# Substitutions in a minibinder against a Pseudomonas phage tail assembly chaperone

The target was a phage tail assembly chaperone from Pseudomonas.

Target sequence: MSKFVKIEGDKVVGLVSCAQDPAYWPDIFEVADDDPRYLVYAAAMQAGQLINDEEVAARAWRDAEIYRVTWLRDRHRDELELSSDTTLSADQYAELLAYIKALRDWPATAGFPAEISRPVVPEWVAGQTP

Starting binder sequence: SSEDEEELFRVTLPPPVKPTEKEVDGIFQQIKKLKKYPELKEKILEYVKNFESGIMLIEIFRSKDGYIILRGNGKVLLKVKIKEDDQ

This is the structural model for those sequences.
């Protein structure tokens, strides 16, 4: 089977579905589908696609997580404005704000989008009910 | 993208590679089914000009309901009705 590839130097840097007239597209060549240069390219393209899919999923999780906990921040702010006793302690509120900030900053970190690098929710959040 | 589509052309170009106008022109000179549809070429040139980053994927295919469809990175850019004398 054949592949039609754009070659720059010793690297495949593009793939087209059919032969091209060299008068128009001079650097498209027919190679075997087991050509080492093509195989390096194909592996790199597949890896790039998998990374993109992981990043989309990671951002969706991050957005949902911010939404899930933002009501706690809103409640605390309302309680302060009403000069009432707050449900969260000052330390819990600080942990919550740090968590929300960590969620917003996570895509810029080296660990993103790996699931093991997700910010860790404070343990007390699970006990809260709207 | 399924069983009912015939692929006419596909190209995948990782950054920083973009096709030149001459290279795009060649697609339409070489693929006879596309020669009657210069509006597809113009839309491709527009897409290439505005493409900012990432892997560029351009697909042209024929749908079973009688259209030629151009996609850029999975998004339909143009859909043109197949001319009847080109069956």
């Amino acid at each position: 089977m054949s592949k039609f590839v754009k070659i720059e130097g010793d690297k495949v840097v593009g793939l087209v579905s059919c032969a091209q007239d060299p008068a128009y597209w001079p650097d498209i060549f027919e190679v075997a589908d087991d050509d080492p240069r093509y195989l390096v390219y194909a592996a790199a393209m597949q890896a790039g696609q998998l990374i993109n899919d992981e990043e989309v999923a990671a951002r969706a999780w991050r957005d949902a997580e911010i939404y899930r906990v933002t009501w706690l921040r809103d409640r605390h702010r309302d309680e302060l404005e009403l000069s009432s006793d707050t449900t969260l302690s000052a330390d819990q509120y600080a942990e919550l704000l740090a968590y929300i900030k960590a969620l917003r900053d996570w895509p810029a970190t080296a660990g993103f989008p790996a699931e093991i690098s997700r910010p860790v929710v404070p343990e007390w959040v699970a006990g809260q009910t709207p | 993208s399924s069983e009912d589509e015939e692929e006419l052309f596909r190209v995948t170009l990782p950054p920083p590679v973009k096709p030149t106008e001459k290279e795009v022109d060649g697609i339409f000179q070489q693929i006879k089914k596309l020669k009657k549809y210069p509006e597809l070429k113009e839309k491709i040139l527009e897409y290439v000009k505005n493409f900012e980053s990432g892997i560029m994927l351009i697909e042209i295919f024929r749908s079973k309901d009688g259209y030629i469809i151009l996609r850029g990175n999975g998004k339909v850019l143009l859909k043109v009705k197949i001319k009847e004398d080109d069956q």

All structures and binding outcomes here were computed, and none was checked by experiment.

## I27L

Replacing binder I27 with leucine was computed to be unfavorable. The isoleucine, in the binder's first helix, had rested against target W25. The leucine design could not be placed reliably on the target, so there were no new contacts to compare. The two residues are isomers, which suggests that shape mattered, perhaps isoleucine's branch next to the backbone. The starting design remained the incumbent.

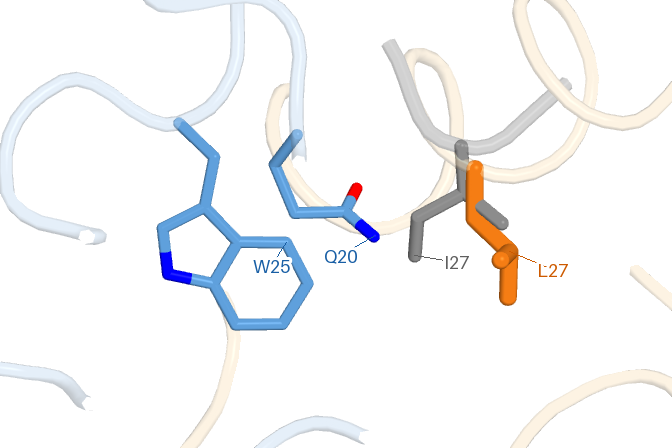
Binder I27L near target Q20 and W25, with the old side chain in gray, the new one in orange and target residues in blue. The close-ups each come from a single predicted structure, whose polar contacts are dashed; the text goes by what most predictions agree on, which may be fewer bonds.

## P14M

With P14M, predicted affinity rose, and this design became the incumbent. The proline, in a binder loop, had touched target V13, Y41 and M45. Methionine kept those contacts and added a main-chain hydrogen bond with target V13. Proline lacks a backbone NH and restricts the chain's shape, so its removal plausibly allowed that bond.

Elsewhere, binder E23 gained a salt bridge with target K6 and a backbone hydrogen bond to target W25, while binder I27 lost its contact with that tryptophan.

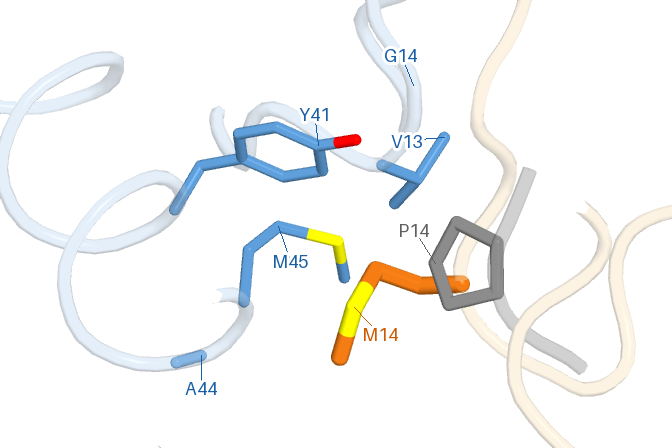
Binder P14M with target V13, G14, Y41, A44 and M45.

## E7R, R10Y and E23L

When E7R, R10Y and E23L were made together, the modelled interface deteriorated, and none was kept. On the binder's first strand, E7 had only grazed target S17, and arginine found no lasting partner. Tyrosine at position 10 preserved the backbone hydrogen bonds to target S17 and added packing against target L15, V16 and S17.

In the binder's helix, L23 still lay against target W25 but lost the hydrogen bond to it and the salt bridge with target K6. Losing these polar interactions may have outweighed the new packing, although the substitutions were not tested separately.

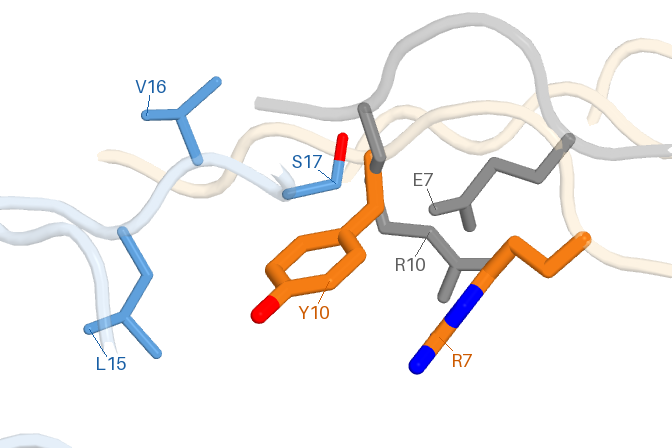
Binder R10Y and E7R with target L15, V16 and S17.

## K22H

K22H left predicted affinity about the same, and the incumbent stayed. At this position in the binder's helix, lysine and histidine both hydrogen-bonded to the backbone of target A23 and leaned on target Y24. Each offers a hydrogen-bond donor and some surface for packing, which may be why they were interchangeable.

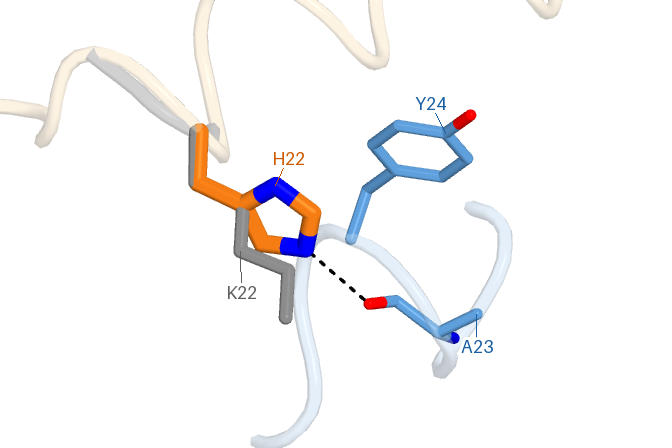
Binder K22H with target A23 and Y24, the old binder superimposed on the new pose.

## T12E

The T12E design was predicted to bind more tightly and took over as the incumbent. Binder T12, on the first strand, had paired with the backbone of target L15, made a backbone hydrogen bond to target Y41 and touched target M45. Glutamate retained all of this, added packing against target L15 and Y41, and formed a side-chain hydrogen bond to Y41.

Its greater reach probably helped, since glutamate can lay its methylene groups along a nonpolar surface while its carboxylate meets a tyrosine hydroxyl.

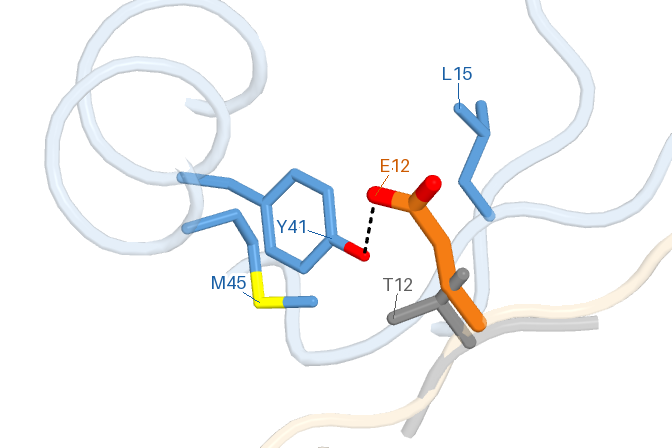
Binder T12E with target L15, Y41 and M45.

## R10W

On its own, R10W was computed to be neutral and was not adopted. Tryptophan kept the binder strand's backbone hydrogen bonds to target S17 and spread over target L15, V16 and S17. Meanwhile, binder E12 lost its packing against target L15 and Y41, and binder P19 parted from target W25. The gains and losses may have cancelled.

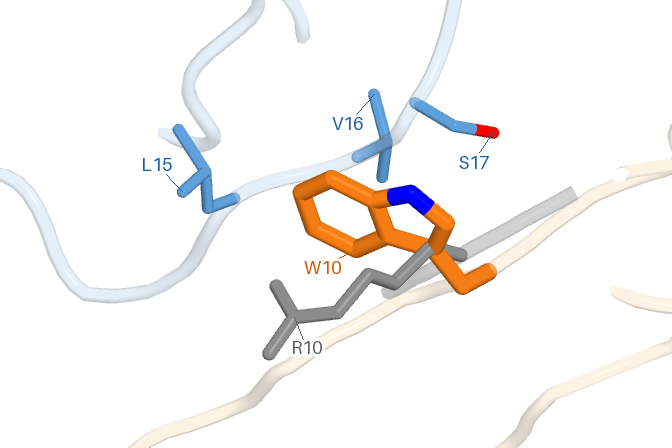
Binder R10W with target L15, V16 and S17.

## D25N

After D25N, the modelled interface was about as good as before, so the aspartate stayed. Binder D25, in the first helix, had rested on target Y24, whereas asparagine only brushed it. Neither the negative charge nor this particular contact appeared to contribute much.

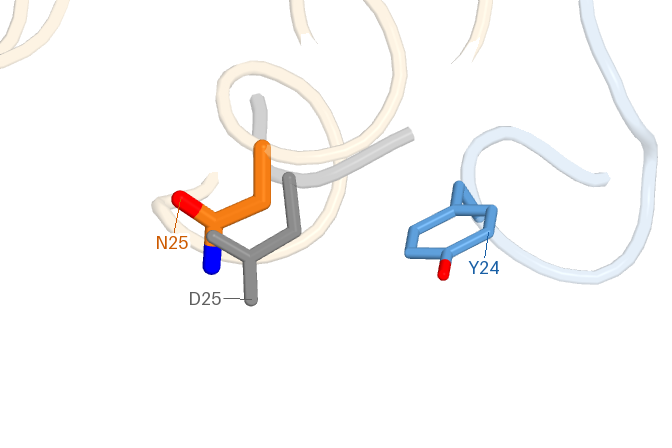
Binder D25N with target Y24.

## K22V, E23Q and G26S

With K22V, E23Q and G26S in the binder's first helix, predicted affinity fell, and the design was discarded. Valine still touched target Y24 but could not replace lysine's hydrogen bond to the backbone of target A23. Glutamine stayed against target W25 and bonded to the backbone of target Y24, but the salt bridge with target K6 was gone. Serine settled against target Y24, while binder D25 and Q29 lost contact with that ring.

Both designs lacking binder E23 had now fared poorly, consistent with a useful salt bridge, though each carried other substitutions.

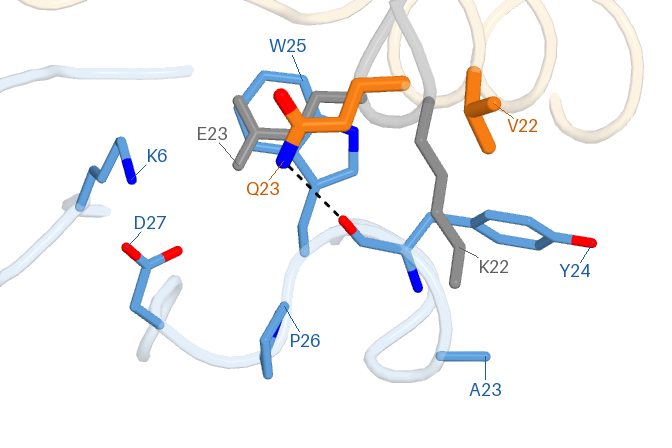
Binder E23Q and K22V with target K6, A23, Y24, W25, P26 and D27.

## K75E

The charge reversal K75E made no appreciable difference to predicted binding and was left out. Position 75 lay on the binder's fourth strand, where neither residue engaged the target consistently. Binder Q30 stopped packing against target Q20, without evident cost.

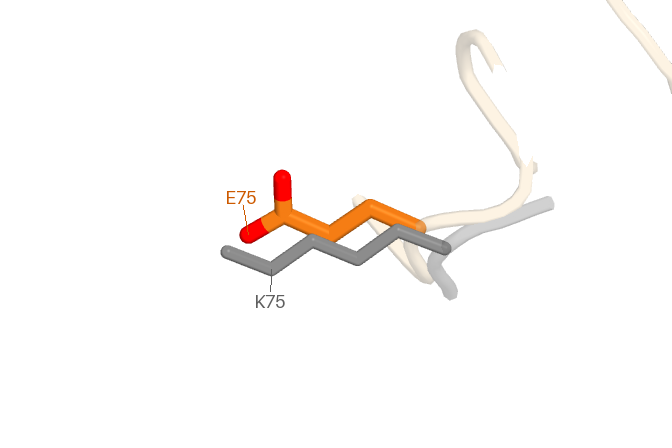
Binder K75E, with no target residue near enough to be drawn.

## R10W, P19L and I55V

Combining R10W, P19L and I55V improved the modelled interface and gave a new incumbent. Tryptophan again covered target L15, V16 and S17. In the binder's loops, L19 took over proline's contact with target W25, and V55 kept isoleucine's contact with target M45 but not with target G48. Binder F9 and V11 both gained packing against target W25, and binder Q30 formed a hydrogen bond to target Q20. Binder E12 gave up some contacts but held its side-chain bond to target Y41.

Because R10W alone had been neutral, the gain seemed to require one or both loop substitutions, with or without the tryptophan. Fuller enclosure of target W25 was one possible reason.

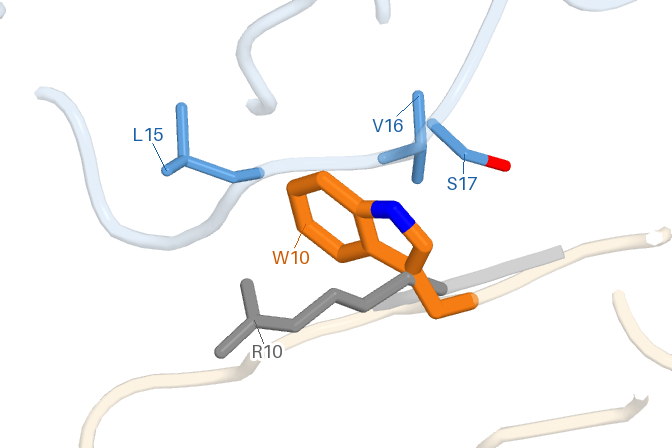
Binder R10W beside target L15, V16 and S17.

## V55F

Predicted affinity held steady with V55F, and valine was retained. In this binder loop, valine had reached only target M45, while the larger ring reached target Y41 and A44 as well. Binder M14, however, lost its own contact with target M45. The ring may have redistributed packing on the target helix more than it added to it.

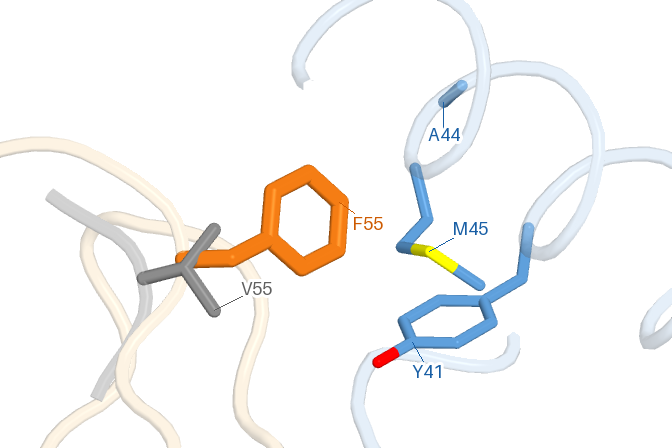
Binder V55F with target Y41, A44 and M45.

## W10Q, E12I and Q30N

The design carrying W10Q, E12I and Q30N was predicted to bind far more weakly and was rejected. The binder strand still paired with the backbone of target L15 and S17, but glutamine lacked tryptophan's packing across target L15, V16 and S17, and isoleucine had no polar group to offer target Y41. In the helix, the shorter N30 kept the bond to the backbone of target A19 but lost the one to target Q20. Binder V11 also came away from target W25.

No single substitution could be blamed, but backbone pairing alone was apparently insufficient to preserve predicted affinity.

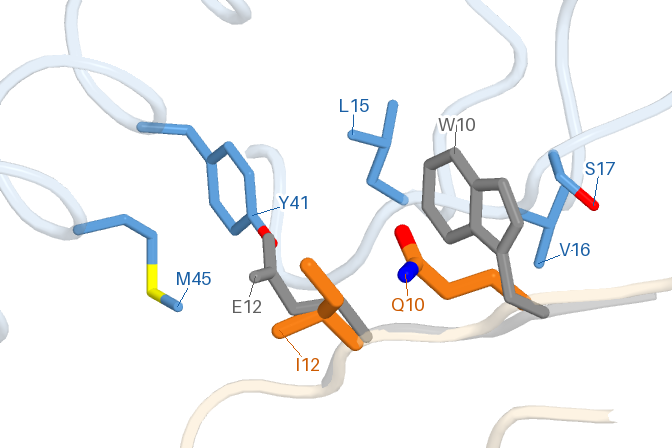
Binder E12I and W10Q with target L15, V16, S17, Y41 and M45.

## I27T

I27T was computed to be neither favorable nor unfavorable, leaving the incumbent in place. Where binder I27 had packed against target W25, threonine made hydrogen bonds to target Q20 and W25, and neighboring helix contacts rearranged. Threonine shares isoleucine's branch at the beta carbon and leucine does not, which might explain their different outcomes. The new polar bonds could also have compensated for lost packing.

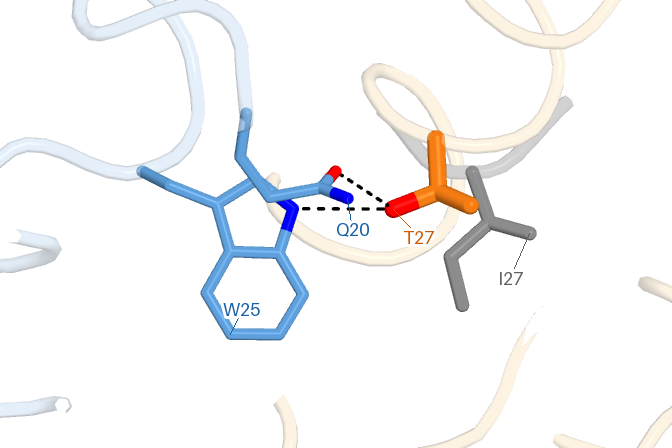
Binder I27T with target Q20 and W25.

## W10Y, E12I and D86E

Together, W10Y, E12I and D86E lowered predicted affinity and were not carried forward. Tyrosine reproduced tryptophan's contacts with target L15, V16 and S17, and binder loop position 86 had no stable target contact before or after. Binder I12 made a backbone hydrogen bond to target Y41 but lacked glutamate's side-chain bond, and binder V11 again left target W25.

E12I was the likeliest cause, though it was never tested alone. The decline was smaller than in the earlier E12I design, perhaps because the binder retained Q30 and an aromatic ring at position 10.

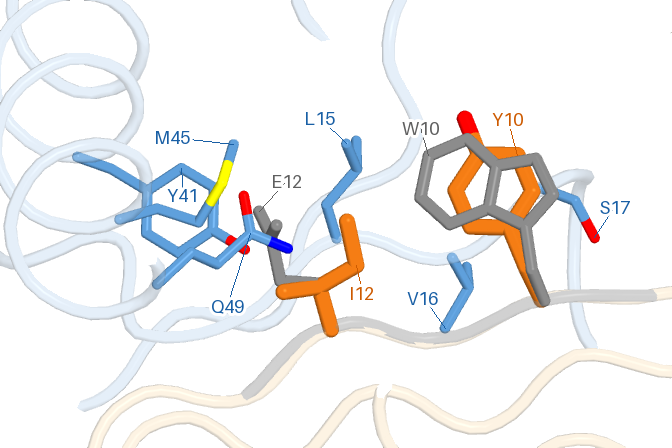
Binder E12I and W10Y with target L15, V16, S17, Y41, M45 and Q49, the old binder superimposed on the new pose.

## Q29V

With Q29V, the modelled interface neither improved nor deteriorated, and the incumbent stood. Valine in the binder's helix lay against target Y24, as glutamine had. Binder Q30 lost its hydrogen bond to target Q20, which suggested that this bond was dispensable by itself.

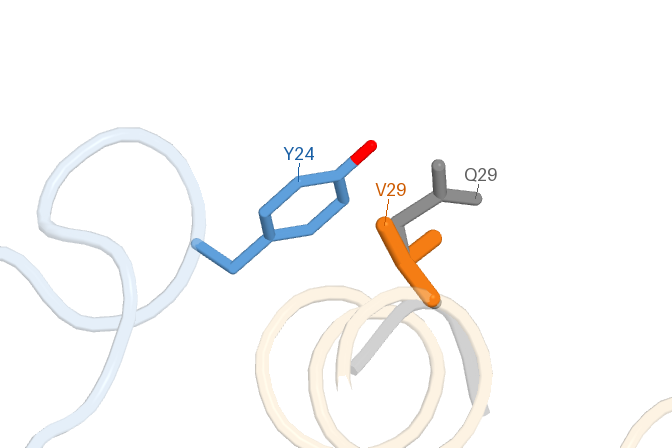
Binder Q29V with target Y24.

## Q29E

The Q29E design was predicted to bind about as tightly as the incumbent and did not replace it. Glutamate also maintained the contact with target Y24. Binder position 29 had thus accepted an amide, a branched hydrocarbon and an acid, implying little chemical preference.

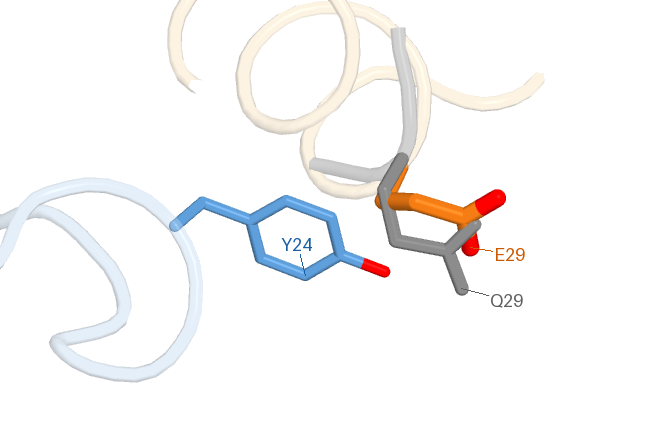
Binder Q29E with target Y24.

## L8Y, L13M and M14N

The combination of L8Y, L13M and M14N was computed to be strongly unfavorable and was dropped. On the binder strand, neither residue at position 8 held a target contact, while M13 kept leucine's contact with target K6 and also reached target W25. Binder V11 lost its packing against that tryptophan.

In the following loop, N14 preserved the main-chain bond and packing with target V13 but no longer reached target Y41 or M45. A short polar side chain probably left this hydrophobic patch poorly covered, although the accompanying substitutions may have contributed.

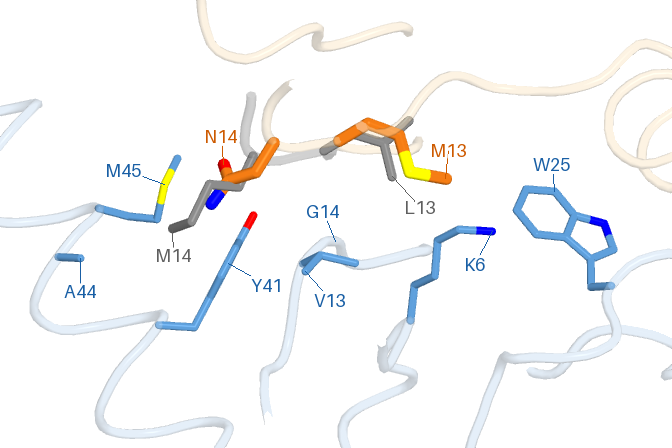
Binder M14N and L13M with target K6, V13, G14, W25, Y41, A44 and M45.

## F9Y

F9Y caused the modelled interface to deteriorate, so phenylalanine stayed. Binder F9, on the first strand, had lain against target W25. Tyrosine instead contacted target C18 and Q20 and hydrogen-bonded to Q20, while binder V11 also lost touch with W25. The added hydroxyl may have drawn the ring toward a polar partner at the expense of more valuable nonpolar packing.

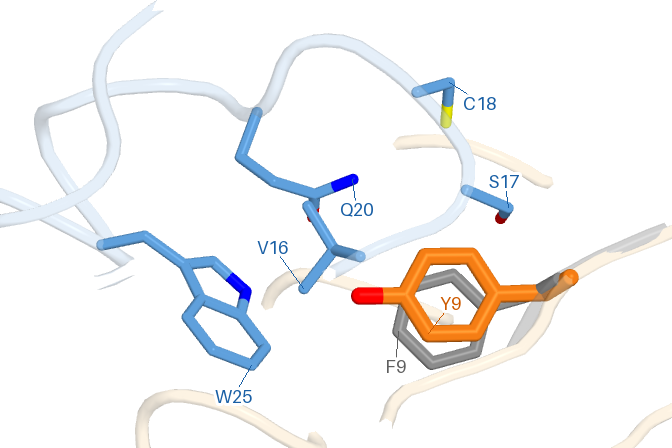
Binder F9Y with target V16, S17, C18, Q20 and W25.

## The final design and what the target favored

The best design carried R10W, T12E, P14M, P19L and I55V. It was predicted to bind far more tightly than the starting design, and its interface was modelled with confidence.

Final binder sequence: SSEDEEELFWVELMPPVKLTEKEVDGIFQQIKKLKKYPELKEKILEYVKNFESGVMLIEIFRSKDGYIILRGNGKVLLKVKIKEDDQ

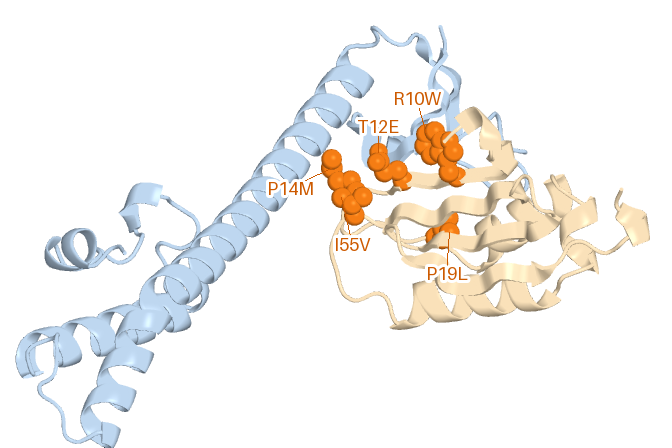
The whole final complex, with the target in pale blue, the binder in pale orange and side chains that differ from the start as orange spheres.

The predictions favored a binder whose positions 10, 12 and 14 paired with the backbone of target S17, L15 and V13, with side chains long enough to cover the adjacent surface. The clearest evidence supported methionine at 14, against target V13, Y41 and M45, and glutamate at 12, hydrogen-bonded to target Y41. An aromatic residue at 10 added packing but brought no predicted gain alone.

Around target W25, the predictions favored nonpolar side chains at binder positions 9, 11 and 19, with isoleucine or threonine at 27. They also appeared to favor glutamate at binder position 23, opposite target K6. Binder positions 22, 25 and 29, beside target Y24, tolerated the single substitutions tried, and position 55 accepted either a small or a large hydrophobic residue against target M45.

The computed results argued directly against leucine at binder position 27 and tyrosine at 9. Less directly, through combined substitutions, they argued against removing the glutamates at 12 and 23 or placing a short polar residue at 14.